Interface edits in an antibody Fv against the cation-independent mannose-6-phosphate receptor

The target was a segment of the bovine cation-independent mannose-6-phosphate receptor (UniProt P08169). Its site consisted mostly of loops, with a small patch contributed by strands.

Target sequence: LLCGVSDGKQRFDLSALARHSELEQNWEAVDGSQREAEKKHFFINICHRVLQTGQARGCPEDAAVCAVDKNGSKNLGRFISSPTREKGNIQLSYSDGDECGGGQKIITNITLMCKPGDLESAPVLTTSRADGCFYEFEWRTAAACVL

Starting Fv: VH: QVQLVQSGAEVKKPGASVKVSCKAFGYTFTDYYLHWVRQAPGQGLEWVGWINPNSGRTNYAQKFKGRVTMTRDTSISTAYMELSRLRSDDTAVYYCARDEGYDYGFFDYWGQGTMVTVSS VL: DIQMTQSPSSVSASVGDRVTIACRASQSIRSYLNWYQQRPGKAPQLLIYAASSLQSGVPSRFSGSGSGTDFTLTINSLQPEDFATYYCQQSYRIPYTFGGGTKLEIK

Co-folded model of the target and the binder:
Amino acid sequence: LLCGVSDGKQRFDLSALARHSELEQNWEAVDGSQREAEKKHFFINICHRVLQTGQARGCPEDAAVCAVDKNGSKNLGRFISSPTREKGNIQLSYSDGDECGGGQKIITNITLMCKPGDLESAPVLTTSRADGCFYEFEWRTAAACVL
Amino acid sequence: QVQLVQSGAEVKKPGASVKVSCKAFGYTFTDYYLHWVRQAPGQGLEWVGWINPNSGRTNYAQKFKGRVTMTRDTSISTAYMELSRLRSDDTAVYYCARDEGYDYGFFDYWGQGTMVTVSS
Amino acid sequence: DIQMTQSPSSVSASVGDRVTIACRASQSIRSYLNWYQQRPGKAPQLLIYAASSLQSGVPSRFSGSGSGTDFTLTINSLQPEDFATYYCQQSYRIPYTFGGGTKLEIK
Repeated sequence: LLCGVSDGKQRFDLSALARHSELEQNWEAVDGSQREAEKKHFFINICHRVLQTGQARGCPEDAAVCAVDKNGSKNLGRFISSPTREKGNIQLSYSDGDECGGGQKIITNITLMCKPGDLESAPVLTTSRADGCFYEFEWRTAAACVL
Repeated sequence: QVQLVQSGAEVKKPGASVKVSCKAFGYTFTDYYLHWVRQAPGQGLEWVGWINPNSGRTNYAQKFKGRVTMTRDTSISTAYMELSRLRSDDTAVYYCARDEGYDYGFFDYWGQGTMVTVSS
Repeated sequence: DIQMTQSPSSVSASVGDRVTIACRASQSIRSYLNWYQQRPGKAPQLLIYAASSLQSGVPSRFSGSGSGTDFTLTINSLQPEDFATYYCQQSYRIPYTFGGGTKLEIK
């Protein structure tokens, strides 16, 4: 698996967003549209499983995105495919998450968009499908810019 | 008023199994993780594992994997810890404890403890 | 696993004294550190969570401080009911681990 993509002319590398050490923190997003007791916290890593520390300490071992709430944690997808180019952006698709009904497994897509000079941004949840089987995040970051 | 009430003391021989129960009162049983912590006589505290009573999912400390099983019956708000292939060094008081928050993981309420004695 | 080292292992002090107990983690645990009091023959009771937050019903003479790897529990104006064993516990990752304990003896 690669943590980047090349289309023959341009090269992209997302490795600056990967978190490998327990001294680092997962990237986070919160679905704040819920009551506090029903809030979902999303822990996200790039090209790597989430770090099982802090609030993410109970996340499934191989999750690249993990949702945590008062009812426990869920695997929202694993890093088993390399990033691709999509409409001028970079897409990272995490698949083979926990079962979510009808024989389906959860998939999470992260769309990374070049924003020069900004390595301090965070992913934003943009889609949470009602059947619980699909999640989408958007992320504007310098890491998504051409090398 | 939150309370965790455990089953009574057990005396077992090496190689046997023991199953300790922990009944919860005064709160919604499925809203909080339940942990098991043991203490050998005159010794400190050792984490055995946790169960999410809502889903039944568990995590065990490595030294107990393969010997411990944690379960629950949500209809009677009761958690169980079963430890098999007992050894003399499993002699300890076994506590259940409620994990107040998925944020910080602290034990705000404890059962009274169950003494398990393993002797030949 | 994260090792929690507690010192001293025991301390003897008089009523009214100020006592400080130290706890060190083998790696950063940020503020995921809790303190418990255990009286003889009883289950532990929570005193401090998240390094410095006082649990409801615990006397204000107890306080906690620290972050990262080094933490302290302080008891101001020691009372006779404070003789017990004190444990720190990290919850930064599983397995949760405890310090070895500090036995506080009061004259």

All structures and outcomes were computed from models of the complex, and none was measured. The prefixes H: and L: mark the binder's heavy and light chains, unprefixed residues belong to the target, and numbering is sequential along each chain.

In the starting model, target Arg57 was hydrogen-bonded by H:Tyr102 and H:Asp103 of CDR-H3 and by L:Ser91 and L:Tyr96 of CDR-L3. The light chain also engaged Glu22 and Gly54, while CDR-H2 reached Asn71. This design was the first incumbent, the best so far, on which variants were built until one replaced it.

H:R57G + H:D103S + L:R30S was predicted to render the binder far less potent at binding than the incumbent. H:Arg57 in CDR-H2 had formed a salt bridge with Asp98 and a hydrogen bond to the Ser73 backbone. H:Asp103 had bonded to Gln55, and L:Arg30 in CDR-L1 had grazed Gln25. The variant could not be placed reliably, leaving the cause unresolved.

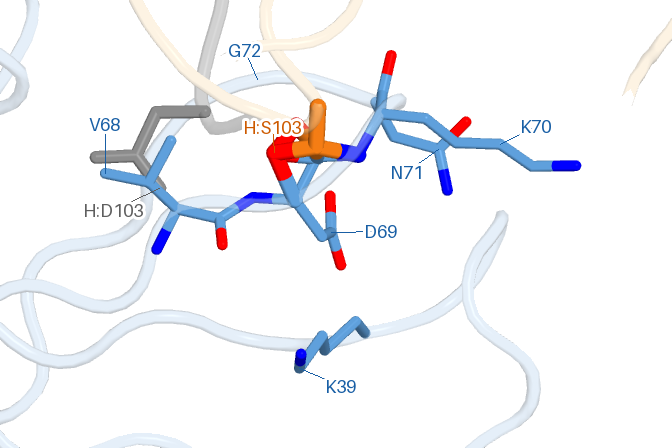
H:D103S with target Lys39 and Val68 to Gly72, the old side chain superimposed in gray, the new one in orange and the target in blue. The close-ups each come from a single predicted structure, whose polar contacts are dashed; the text goes by what most predictions agree on, which may be fewer bonds.

As for H:D103Y + L:Y92L, the binder ended up with much worse predicted binding. L:Tyr92 in CDR-L3 had rested against Thr53 and Gly54 and hydrogen-bonded to the Glu22 backbone. Leucine lacks that ring and hydroxyl, and tyrosine may have crowded H:103, but no dependable complex emerged to support either explanation.

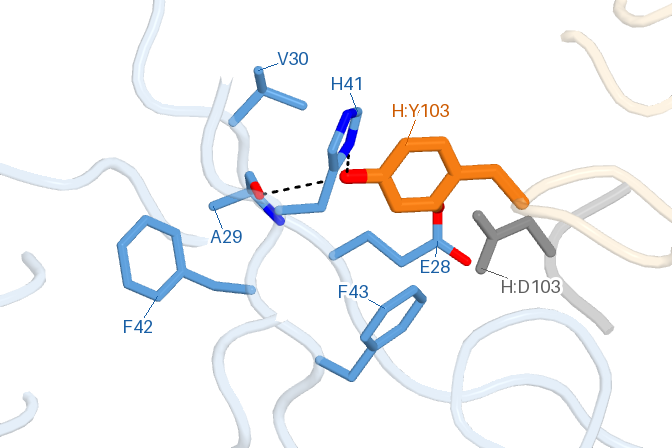
H:D103Y in overlay, with target Glu28 to Val30 and His41 to Phe43.

For H:D103S + L:S91D, modelled affinity declined steeply from the incumbent. Both original residues had bonded to target Arg57 through their backbones. Such bonds need no particular side chain but do depend on loop shape, which the edits may have disturbed. The new binding geometry was too uncertain to tell.

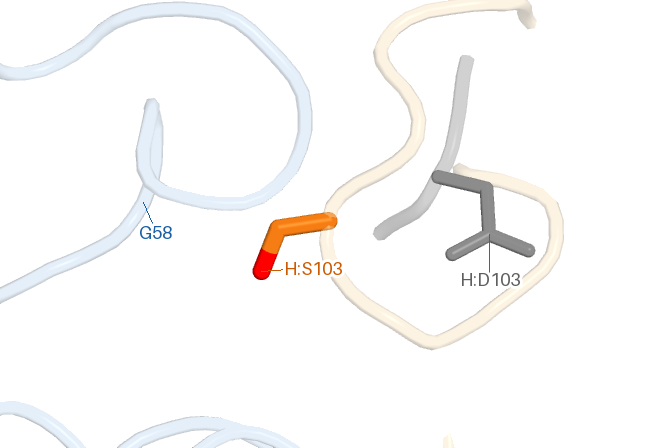
H:D103S in overlay, with target Gly58.

H:R57G + L:R30S likely disfavored complex formation, by a large computed margin. Two positive charges were removed, including the partner of Asp98, and the model found no convincing orientation. Lost electrostatic attraction was a plausible cause, although the two edits were not separated.

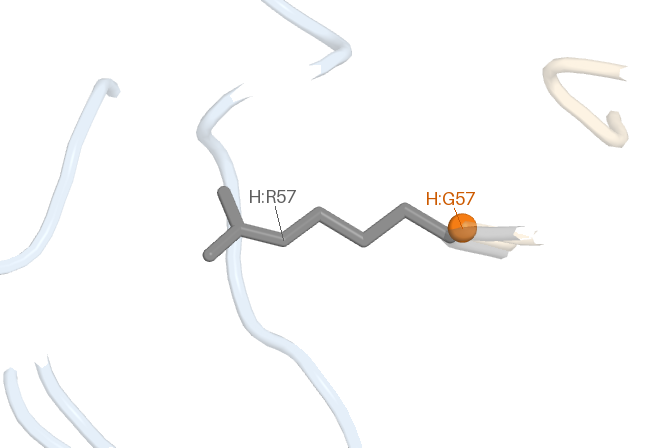
H:R57G in overlay, with no target residue within drawing range.

With H:D99E, predicted affinity was classed as slightly improved, and the variant became the incumbent. H:Asp99 in CDR-H3 had only brushed target Arg57, whereas glutamate formed a salt bridge with it. The extra methylene probably brought the carboxylate within reach of the guanidinium group. Nearby, H:Tyr102 gained packing and a hydrogen bond with His41.

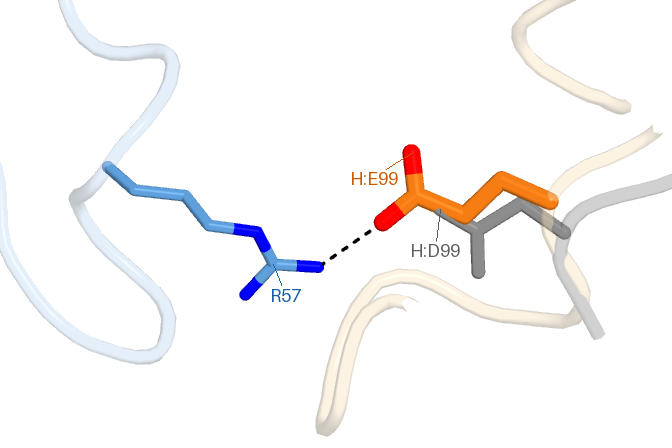
H:D99E with target Arg57.

When H:Y102H + L:Y32L + L:S91Q was assessed, the binder was predicted to underperform the incumbent severely. H:Tyr102 had lain against His41, Gln55, Val68, Asp69 and Lys70. L:Tyr32 in CDR-L1 had covered Gly54 and bonded to the Gln55 backbone. Shrinking both tyrosines while enlarging L:Ser91 beside target Arg57 may have spoiled the fit, though the new contacts could not be established.

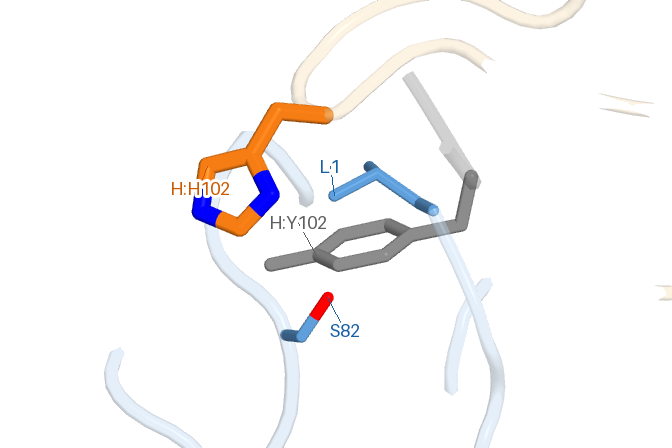
H:Y102H in overlay, with target Leu1 and Ser82.

H:E99D + H:D103S + L:R30S was computed to make the binder bind far more weakly than the incumbent. The edits shortened the glutamate that paired with target Arg57 and replaced the side chains beside Gln55 and Gln25. No trustworthy placement resulted. Because the glutamate's advantage had been slight, its reversal alone seemed unlikely to explain the drop.

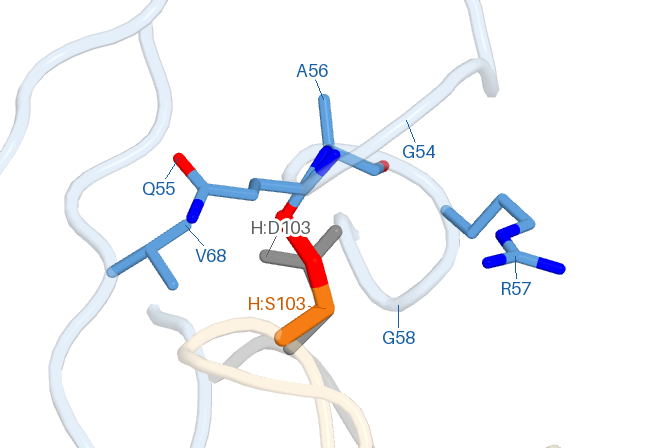
H:D103S in overlay, with target Gly54 to Gly58 and Val68.

As for H:R57G + H:N59Y + H:E100P + H:G101W, the binder ended up binding better in the prediction, and all four edits were carried forward. H:Gly101 in CDR-H3 had scarcely met the target, but tryptophan packed against His41, Asp69 and Lys70. Neither H:59 nor H:100 made steady contact before or after, and H:Gly57 gave up the bond to Ser73.

Elsewhere, H:Tyr102 reached Phe43 but lost its backbone bond to target Arg57, H:Asn54 bonded to Asn71, and H:Tyr33 left Gly72. H:Asp103 now held Gln55 through its backbone. The broad indole surface was the most evident source of the gain, perhaps with proline stiffening the loop, but no edit was isolated.

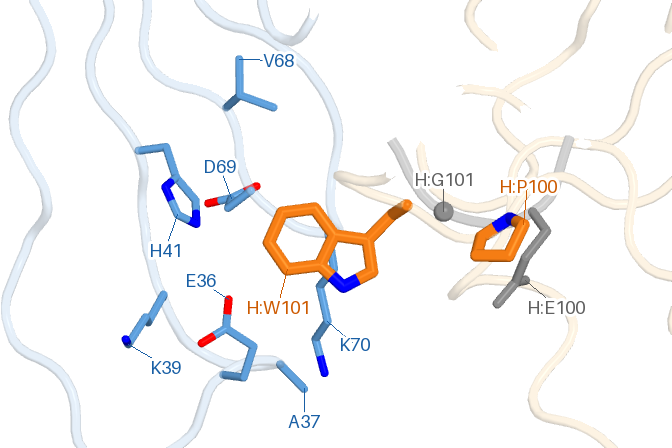
H:G101W + H:E100P with target residues including His41, Val68, Asp69 and Lys70.

H:K65Q + H:D103S + H:Y104R was expected to disfavor complex formation strongly. Framework residue H:Lys65 had made no steady contact, H:Asp103 had bonded through its backbone, and H:Tyr104 had lightly touched Gln55 and Arg57. A new arginine so near target Arg57 could have been repelled, but the model was too uncertain to show this.

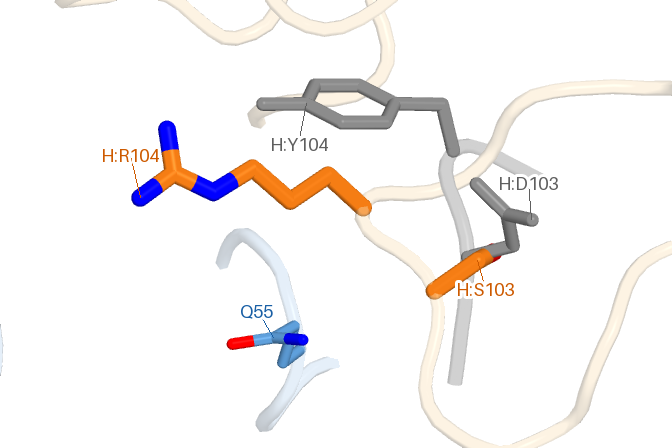
H:D103S + H:Y104R with target Gln55.

For H:Y59R + H:D103S + L:S28Y, predicted affinity was classed as greatly improved, and this variant took over as incumbent. Where tyrosine had made no steady contact, H:Arg59 in CDR-H2 lay against Gly58 and hydrogen-bonded to the backbones of Gly58 and Cys59, whose carbonyls suit a long donor side chain. In CDR-L1, serine had merely grazed Leu23, whereas L:Tyr28 packed against Glu22 and Leu23 and bonded to Glu22 through its backbone.

L:Gln27 lost its bond to Glu22, and H:Asn54 shifted its bond to the Lys70 backbone. H:Ser103 kept the backbone bonds to Gln55 and Arg57, so an edit seen in several poor variants was compatible with this setting. The new contacts at H:59 and L:28 probably supplied the gain, in unknown shares.

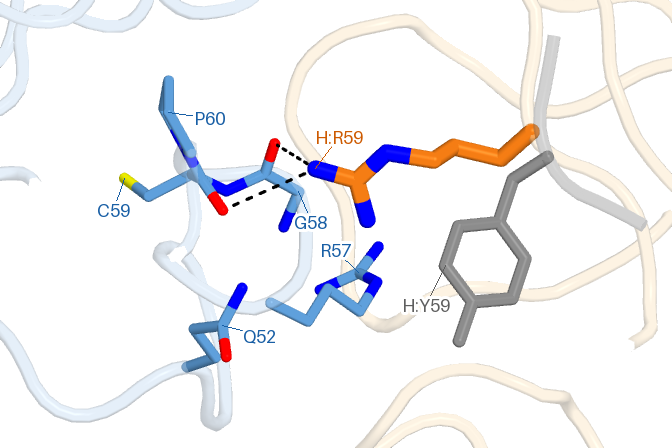
H:Y59R with target Gln52 and Arg57 to Pro60.

When H:S103E was assessed, the binder fell short of the incumbent in predicted binding. Glutamate kept the same backbone bonds and formed no salt bridge with target Arg57. H:Trp101 gained contact with Val68, but H:Asn52 and H:Asn54 traded their packing against Asn71 for hydrogen bonds, and H:Asn54 released the Lys70 backbone. The contacts at H:103 itself did not explain the decline.

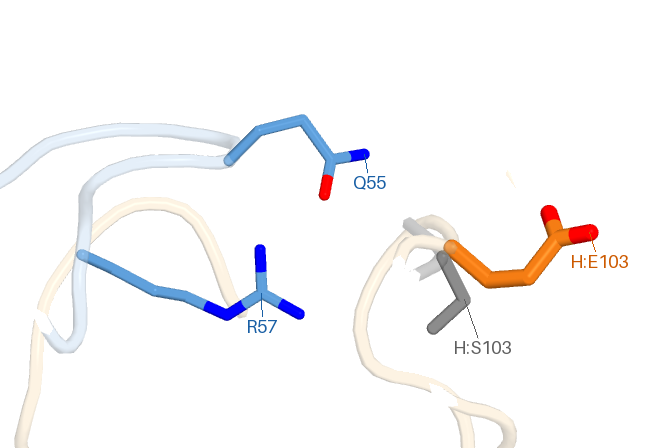
H:S103E with target Gln55 and Arg57.

H:K65Q + H:F106L + L:Y28S was predicted to leave the binder less potent at binding than the incumbent. Neither heavy-chain position contacted the target steadily, before or after. Serine at L:28 surrendered the Glu22 contacts and only skimmed Leu23, although L:Gln27 regained its bond to Glu22. Losing the ring was the simplest explanation, but H:Arg59 also stopped packing against Gly58, so indirect heavy-chain effects remained possible.

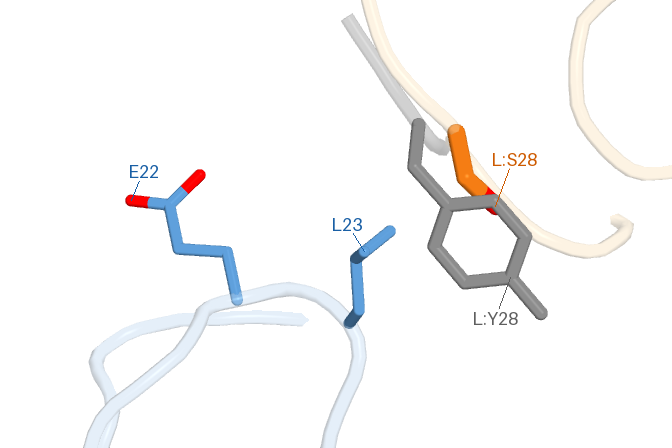
L:Y28S with target Glu22 and Leu23.

As for H:N54D + H:R59Y + L:Y28S, modelled binding ended up far worse, with no credible arrangement of the complex. The edits replaced residues holding three separate loops, around Lys70, Gly58 and Glu22. H:Tyr59 and L:Ser28 had been tolerated in an earlier incumbent, so the severity may have reflected the new charge at H:54 or their combination with H:Ser103.

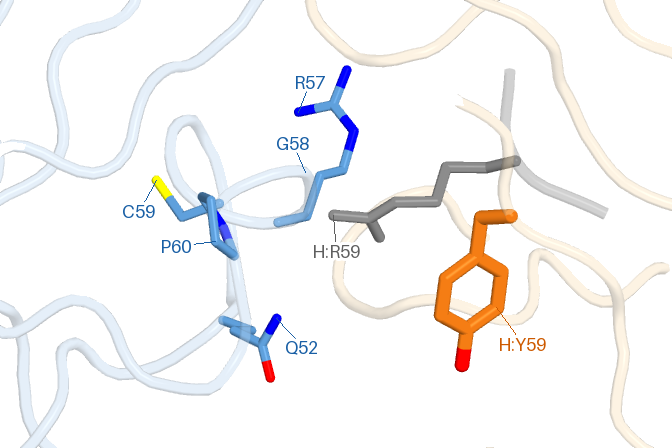
H:R59Y with target Gln52 and Arg57 to Pro60.

H:N54Y likely disfavored complex formation, according to the model. The tyrosine in CDR-H2 still lay against Asn71 but lost asparagine's bond to the Lys70 backbone. Neighboring H:Asn52 and H:Ser55 also lost bonds to that loop's backbone, suggesting that the bulky ring disrupted a close polar network. A salt bridge from L:Arg93 to Glu22 and packing of H:Trp101 against Val68 appeared, without making up the difference.

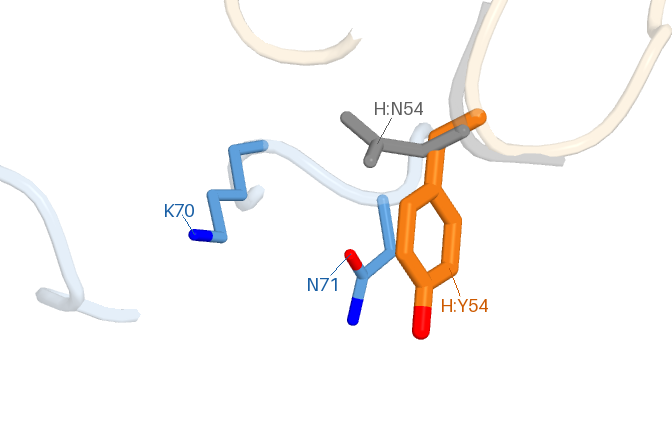
H:N54Y with target Lys70 and Asn71.

The best design overall carried H:R57G + H:N59R + H:D99E + H:E100P + H:G101W + H:D103S + L:S28Y relative to the start. Its interface was modelled with confidence, and its predicted binding was far better than that of the starting Fv.

Final Fv: VH: QVQLVQSGAEVKKPGASVKVSCKAFGYTFTDYYLHWVRQAPGQGLEWVGWINPNSGGTRYAQKFKGRVTMTRDTSISTAYMELSRLRSDDTAVYYCAREPWYSYGFFDYWGQGTMVTVSS VL: DIQMTQSPSSVSASVGDRVTIACRASQYIRSYLNWYQQRPGKAPQLLIYAASSLQSGVPSRFSGSGSGTDFTLTINSLQPEDFATYYCQQSYRIPYTFGGGTKLEIK

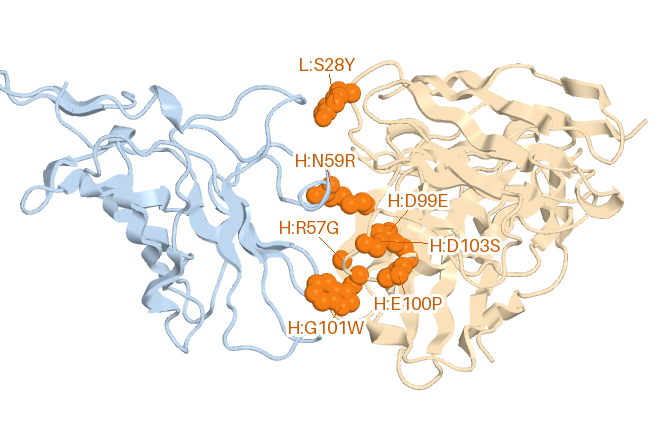
The final complex, with the target in pale blue, the binder in pale orange and side chains that differ from the start as orange spheres.

The predictions favored a binder that surrounded target Arg57 with a long acidic side chain at H:99, tyrosine at L:96 and backbone hydrogen bonds from H:103 and L:91. They favored aromatic rings at H:101 and H:102 against the His41 patch, at L:32 and L:92 over Gly54, and at L:28 beside Glu22 and Leu23. Target loop backbone was best met by arginine at H:59 and small polar residues at H:52, H:54 and H:55. Of the gains, only glutamate at H:99 was tested alone. The predictions argued directly against tyrosine at H:54 and glutamate at H:103 and, less certainly, against shrinking the interface tyrosines or placing positive charge at H:104, beside target Arg57.